The target was an enoyl-CoA hydratase/carnithine racemase from Bacillales, or possibly one domain of it.

Target sequence: MQFQHIIYQISNNVLTITLNRESTYNALSTDTKLELQQAFQQGEQDQSVKAIVVTGAGERSFCSGQDLSESKELTEELAQEWVNEFDQLYRVIRSVQKPIIASINGYAVGSGLQLAMLADIRIGVASAKFAMTEINVGLACIIGTTMFWEIMGRSRTTDLILSGRMLTAEEAEQYGLITRLVPDHTTLKEETTKLAFELAAKPPVALSSNKKWFNYLTEENFNHCMDFAREAHKIGYASGEPQEMMRKFFAK

Starting minibinder sequence: RDFEEAFEEAYDRLTPEQQELIDTFFVSYGSGYGVFFGDDDDDDDVTDEDIDAFVDAQKDDFERQGFSDDLARDALKQIAEGLREFRRRR

In silico complex, binder last:
């Protein structure tokens, strides 16, 4: 498979998927979402792959979320297409029975943070920052709320979602969004590699059984939140709020 | 060599505080430099006057995030000049 927007590398039974649109803070274009979907599907089917790492290129960003530069006009139809693209991508990732590590090398924001939350284990570098910024661009954050609820509890989740505030890596660890915090990018790479090799050596049938159970425990809520997200985005885009907020971001 | 490389060259010349401002600004709006500055195909450069008007309009938001107006103007103008120089050379 030839990829344009990600790097796909297998070494010693570990697949590393690297988001590689650094100048956009590794934002998720439609093509990038399709490539990620294909990469996770290919990694799941490849018998030489025992564990998967997802990370961002560079030191600036893991993933900044939906690429808003893809269209000059924000319409209800485009918003539904984006939700459908995330629904498909997230279902593919949720179906993976091999362990997934998110190696969070920088900003993890919006759907980029949602992508990190779909991993089984998250390791963050001390310079990383975390936010759900949908409110700042006139969008409800339904999917992220669902993912955070059991991890951070109601109060921390509603504060994060409604304020759109940026969390430090230390706060993210205290809240349980990451379970391993490392001081720098060299250590991040070393600890990610070490953990990936450890998981790759675990019994694959037991891992698969655990992953199926993790998915079962959350599947109904995932389905409900995707349905609600479609309606919320339809209403939001019909209101004109996302279009208005984006106009404030342009230099002219 | 290309427009993205021109952006990165300009970004690399910024101070660490200016780099943090630029990072926070662009990730807060879910996009990179292309939404703000345009891309290689755009005929219209972002001017220093465009940046002054923008920063003036966003003054309270920058201050709430802990960044001075002057830091924002200087960072955005340096990037805009780097991109204008790239267009002139090609």

All structures and binding outcomes here are computed predictions, with no affinity measurements behind them.

## Variant 1: positions 8 and 26

The binder received Glu8Tyr and Phe26Lys. Glu8 had touched target Ser23 and formed a salt bridge with Arg60, while Phe26 lay against target Tyr25 and Phe249. Predicted binding was greatly reduced, and the starting design was kept. The variant could not be placed reliably on the target, perhaps because it lost both a charge pair and aromatic packing.

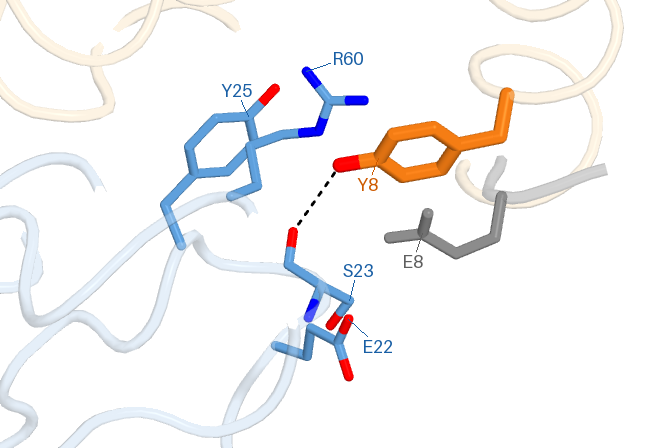
Binder Glu8Tyr, with the old side chain in gray, the new one in orange, and target Glu22, Ser23, Tyr25 and Arg60 in blue. In every panel, a dashed line is a polar contact in that particular model; the discussion ignores those that don't recur across predictions.

## Variant 2: positions 27 and 58

Val27Met changed a residue nestled against target Tyr25, Tyr107 and Val109, and Gln58Phe replaced one hydrogen-bonded to the backbone of target Lys248. Computed binding went up, making this the best design so far. Met27 kept both target tyrosines and traded Val109 for Ser64, while Phe58 rested on target Lys248 and Phe249. Binder Tyr29 also reached target Asn136 and Val137. The new packing probably outweighed the lost hydrogen bonding, though neither substitution was tested alone.

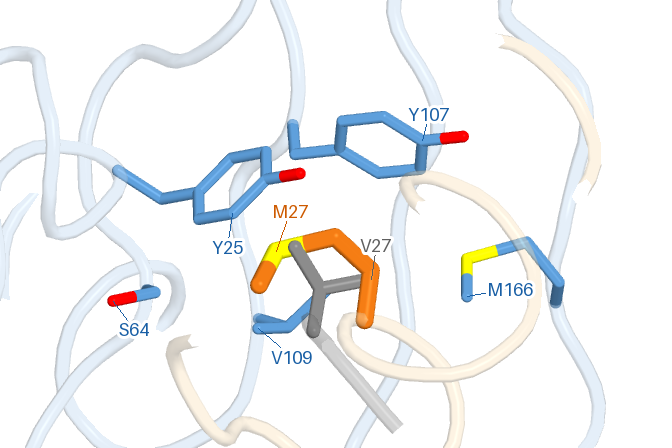
Binder Val27Met among target Tyr25, Ser64, Tyr107, Val109 and Met166.

## Variant 3: positions 25, 37 and 50

Next came Phe25Ile, Phe37His and Asp50Ser. Phe25 had contacted target Phe249, Asp50 had met target Lys252, and Phe37 had no lasting partner. The modelled interface deteriorated sharply. Ile25 and Ser50 made no stable contact, His37 only grazed target Phe250, and binder Phe26 also left Phe249. Thinner aromatic packing around that target ring may explain the drop.

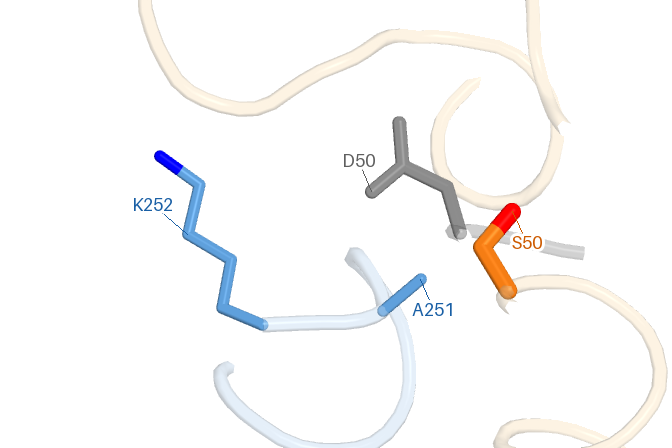
Binder Asp50Ser beside target Ala251 and Lys252.

## Variant 4: positions 8 and 11

Glu8Gln and Tyr11Trp altered two partners of target Arg60, the first a salt bridge and the second a packing contact. The pair was predicted to be damaging. Trp11 still lay against the arginine, but Gln8 no longer engaged the target. Glutamine resembles glutamate in size but is neutral, which suggests that the charge mattered, although Trp11 may have contributed.

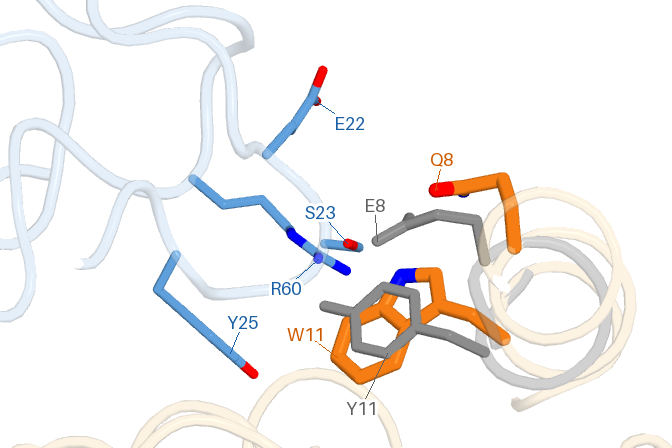
Binder Tyr11Trp and Glu8Gln with target Glu22, Ser23, Tyr25 and Arg60.

## Variant 5: positions 11 and 29

Two binder tyrosines were replaced in Tyr11Ile and Tyr29Met. The first had leaned on target Arg60, the second on target Asn136, Val137 and Phe249. Computed binding went down steeply. Ile11 hardly reached Arg60, Met29 lacked the Val137 contact, and binder Phe25 came away from Phe249. The broad rings probably covered surface that these aliphatic side chains could not.

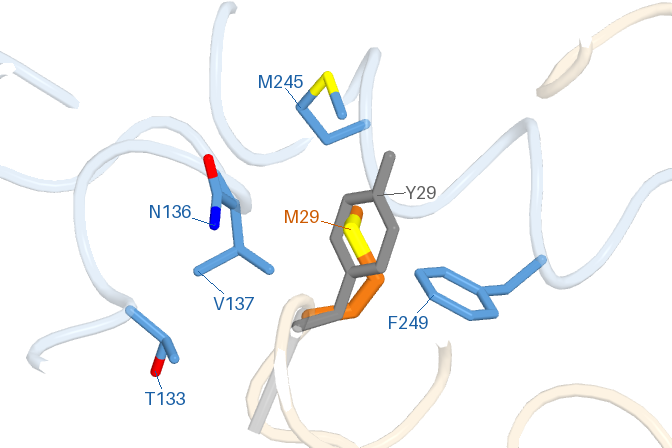
Binder Tyr29Met near target Thr133, Asn136, Val137, Met245 and Phe249.

## Variant 6: positions 4, 32 and 33

This variant combined Glu4Asp, Gly32Asn and Tyr33His. Target Ser23 had been hydrogen-bonded to binder Glu4 and in contact with binder Tyr33, while Gly32 only brushed target Tyr25. Predicted binding was improved, and all three substitutions were carried forward. Asn32 met target Thr24 and hydrogen-bonded to target Asp67. His33 stayed against Ser23 and bonded to its backbone, whereas Asp4 made only slight contact. The new hydrogen bonds to this polar loop region are a plausible source of the gain.

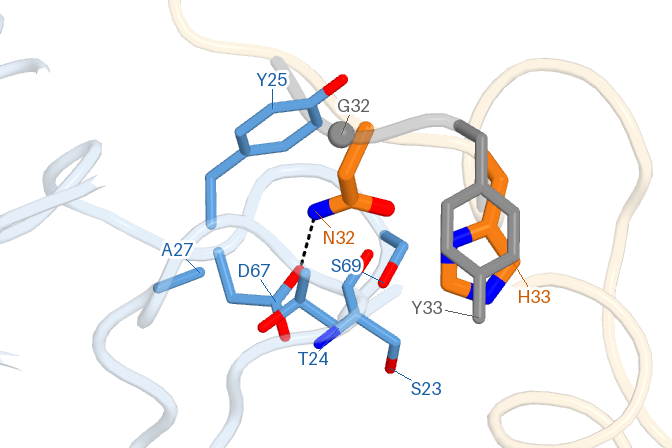
Binder Gly32Asn and Tyr33His with target residues including Ser23, Thr24, Tyr25 and Asp67.

## Variant 7: positions 32, 50 and 58

Asn32Ile was joined by Asp50Asn and Phe58Trp. On the target, Thr24 and Asp67 had partnered binder Asn32, Ala251 and Lys252 had lightly touched binder Asp50, and Lys248 and Phe249 had supported binder Phe58. The modelled interface deteriorated. Ile32 now lay on Phe249, Asn50 packed more closely, and Trp58 retained both partners. An isoleucine side chain cannot donate a hydrogen bond to Asp67, which may have cost more than the new packing returned.

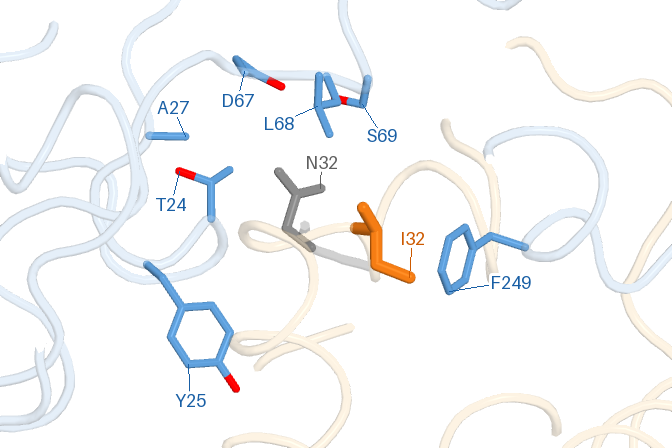
Binder Asn32Ile with target residues including Thr24, Asp67, Leu68 and Phe249.

## Variant 8: positions 4, 30 and 50

Asp4Glu, Gly30Ala and Asp50Ala all changed residues with only glancing contacts. Gly30, in a binder loop, had skimmed target Ser64, Gln66, Leu68, Val109 and Thr133. The combination was predicted to be severely damaging, and no dependable binding mode emerged. Since Glu4 had been accommodated earlier, the other two are likelier causes. Position 30 may lack room for a methyl group or need a backbone shape that favors glycine.

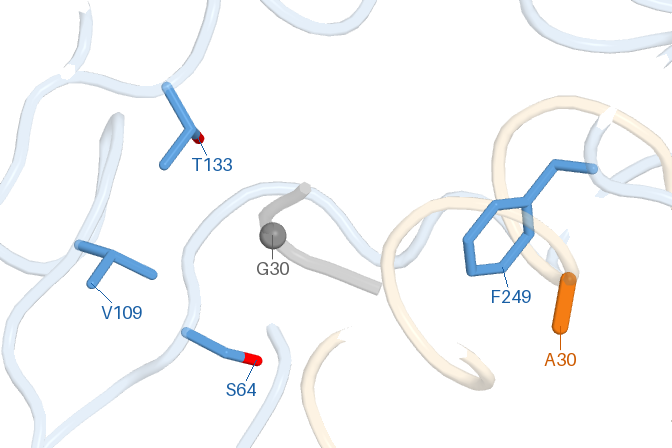
Binder Gly30Ala, laid onto the earlier design's pose, with target Ser64, Val109, Thr133 and Phe249.

## Variant 9: positions 22 and 58

Ile22Met altered a residue at the fringe of target Tyr25, and Phe58Tyr added a hydroxyl to the ring lying on target Lys248 and Phe249. Computed binding went down. Met22 remained peripheral, and Tyr58 kept only Phe249. The hydroxyl may have disturbed packing along the lysine, but its effect was not isolated.

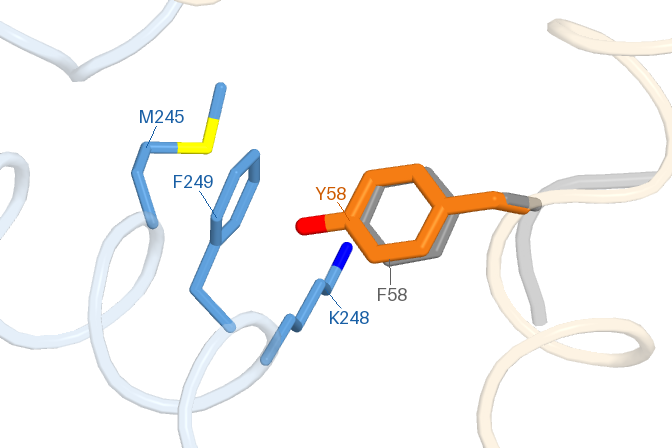
Binder Phe58Tyr beside target Met245, Lys248 and Phe249.

## Variant 10: positions 31 and 35

The substitutions were Ser31Val and Val35Ile. Ser31 had faintly contacted target Tyr25 and Phe249, and Val35 had sat against target Leu68, Ser69, Phe249 and Phe250. Together they were predicted to be advantageous, and the variant became the best design so far. Val31 settled on Phe249, while Ile35 kept the old contacts and added target Met246. Slightly larger nonpolar side chains probably filled this mostly hydrophobic patch more fully.

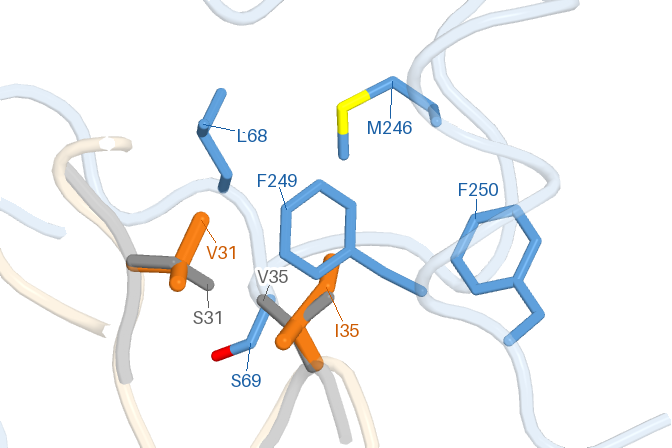
Binder Val35Ile and Ser31Val with target Leu68, Ser69, Met246, Phe249 and Phe250.

## Variant 11: positions 8, 22 and 24

Glu8Trp came with Ile22Met and Thr24Leu. Glu8 had paired with target Arg60 while lying near the like charge of target Glu22. Ile22 and Thr24 had grazed target Tyr25 and Tyr107, respectively. Predicted binding was reduced. Trp8 spread over target Ser23, Tyr25 and Arg60 and bonded to the Ser23 backbone, and Leu24 reached target Met166. However, the salt bridge was gone, binder Tyr11 left Arg60, and binder His33 left Ser23. The bulky indole may have displaced interactions worth more than its own.

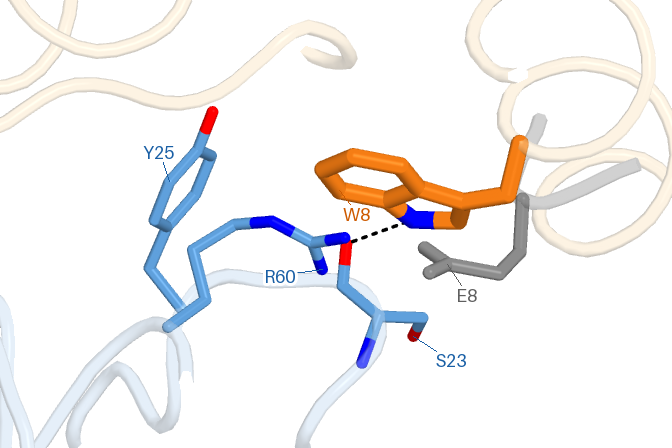
Binder Glu8Trp against target Ser23, Tyr25 and Arg60.

## Variant 12: positions 8 and 58

Glu8Ile replaced the salt-bridge partner of target Arg60, and Phe58Leu replaced the ring on target Lys248 and Phe249. The modelled interface deteriorated. Ile8 touched only target Ser23, and Leu58 found no consistent contact. A new hydrogen bond from binder Tyr11 to Arg60 apparently could not make up for losing both the charge and the ring.

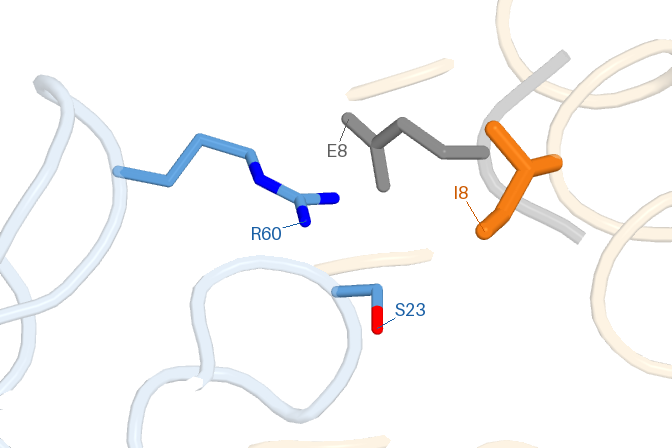
Binder Glu8Ile next to target Ser23 and Arg60.

## Variant 13: positions 23, 50 and 58

Asp23Ser, Asp50Tyr and Phe58Leu were made together. Asp23 had hydrogen-bonded to target Tyr25 and also lay against target Tyr107. Asp50 had touched target Ala251, and Phe58 had covered target Lys248 and Phe249. Computed binding went down sharply, leaving no trustworthy model of the complex. Serine may be too short to preserve the Tyr25 bond, though any of the three could have contributed.

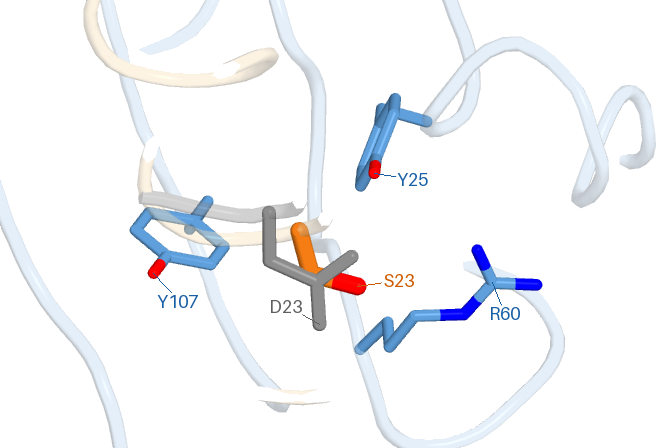
Binder Asp23Ser, superimposed on the earlier design's pose, with target Tyr25, Arg60 and Tyr107.

## Variant 14: positions 11, 23 and 26

Tyr11Trp changed a neighbor of target Arg60, while Asp23Tyr and Phe26Met changed two neighbors of target Tyr25. Predicted binding was much reduced, and the binder's placement became uncertain. No new contacts could be read to explain this, but disruption around Tyr25 is a reasonable guess.

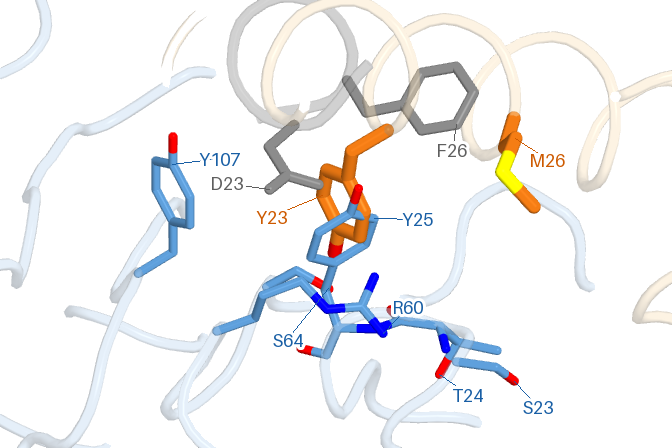
Binder Asp23Tyr and Phe26Met, overlaid on the earlier design's pose, with target residues including Tyr25, Arg60 and Tyr107.

## Variant 15: positions 32 and 58

Asn32Ser shortened the side chain that met target Thr24 and Asp67, and Phe58Val shortened the one on target Lys248 and Phe249. The pair was predicted to be damaging. Ser32 touched target Thr24 and Tyr25 without bonding to Asp67, Val58 had no stable partner, and binder His33 lost target Ser23. Both replacements probably lacked the reach of the originals.

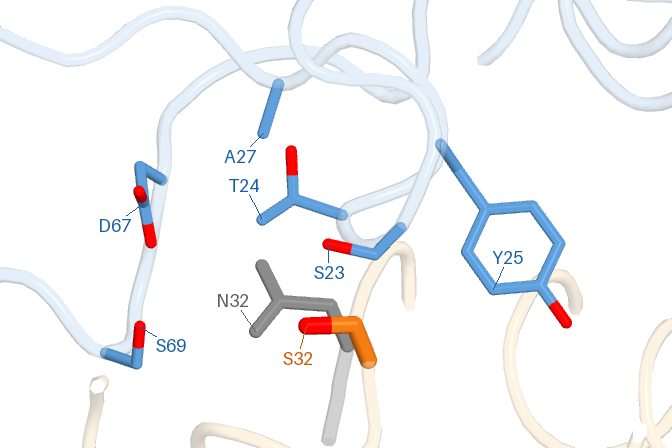
Binder Asn32Ser with target residues including Ser23, Thr24, Tyr25 and Asp67.

## The final design

Variant 10 was the best overall, with far better predicted binding than the start. It carried Glu4Asp, Val27Met, Ser31Val, Gly32Asn, Tyr33His, Val35Ile and Gln58Phe.

Final sequence: RDFDEAFEEAYDRLTPEQQELIDTFFMSYGVNHGIFFGDDDDDDDVTDEDIDAFVDAFKDDFERQGFSDDLARDALKQIAEGLREFRRRR

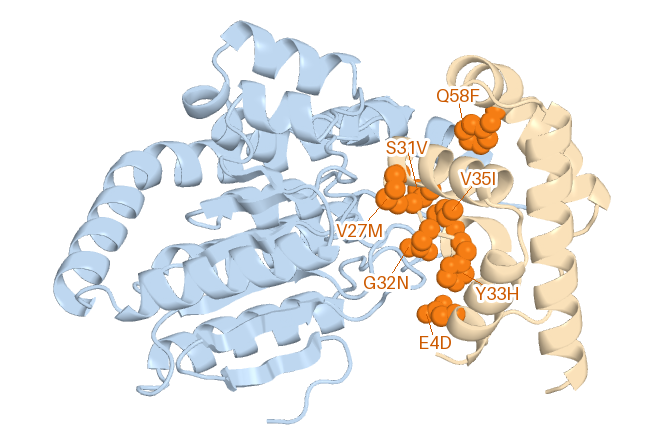
The final complex, with the target in pale blue, the binder in pale orange, and side chains that differ from the start as orange spheres.

## What the predictions favor

The predictions favor a hydrophobic cluster around target Phe249, built from aromatic residues at binder positions 25, 29, 54 and 58 and branched aliphatic ones at 31 and 35. Around target Tyr25 and Tyr107, they favor a hydrogen-bonding aspartate at binder position 23, with nonpolar packing from Phe26 and Met27.

The polar sites appear to want specific partners: binder Glu8 and Tyr11 for target Arg60, binder Asn32 for target Asp67, and binder His33 for the backbone of target Ser23.

The predictions argue against removing the charge at binder position 8, enlarging Gly30, or replacing Asp23, Asn32 or Phe58, where both larger and smaller residues appeared only in poorer variants. Variants that replaced Asp50 also fared worse, despite its modest contacts. Because substitutions always came in groups, each single-position preference remains an inference.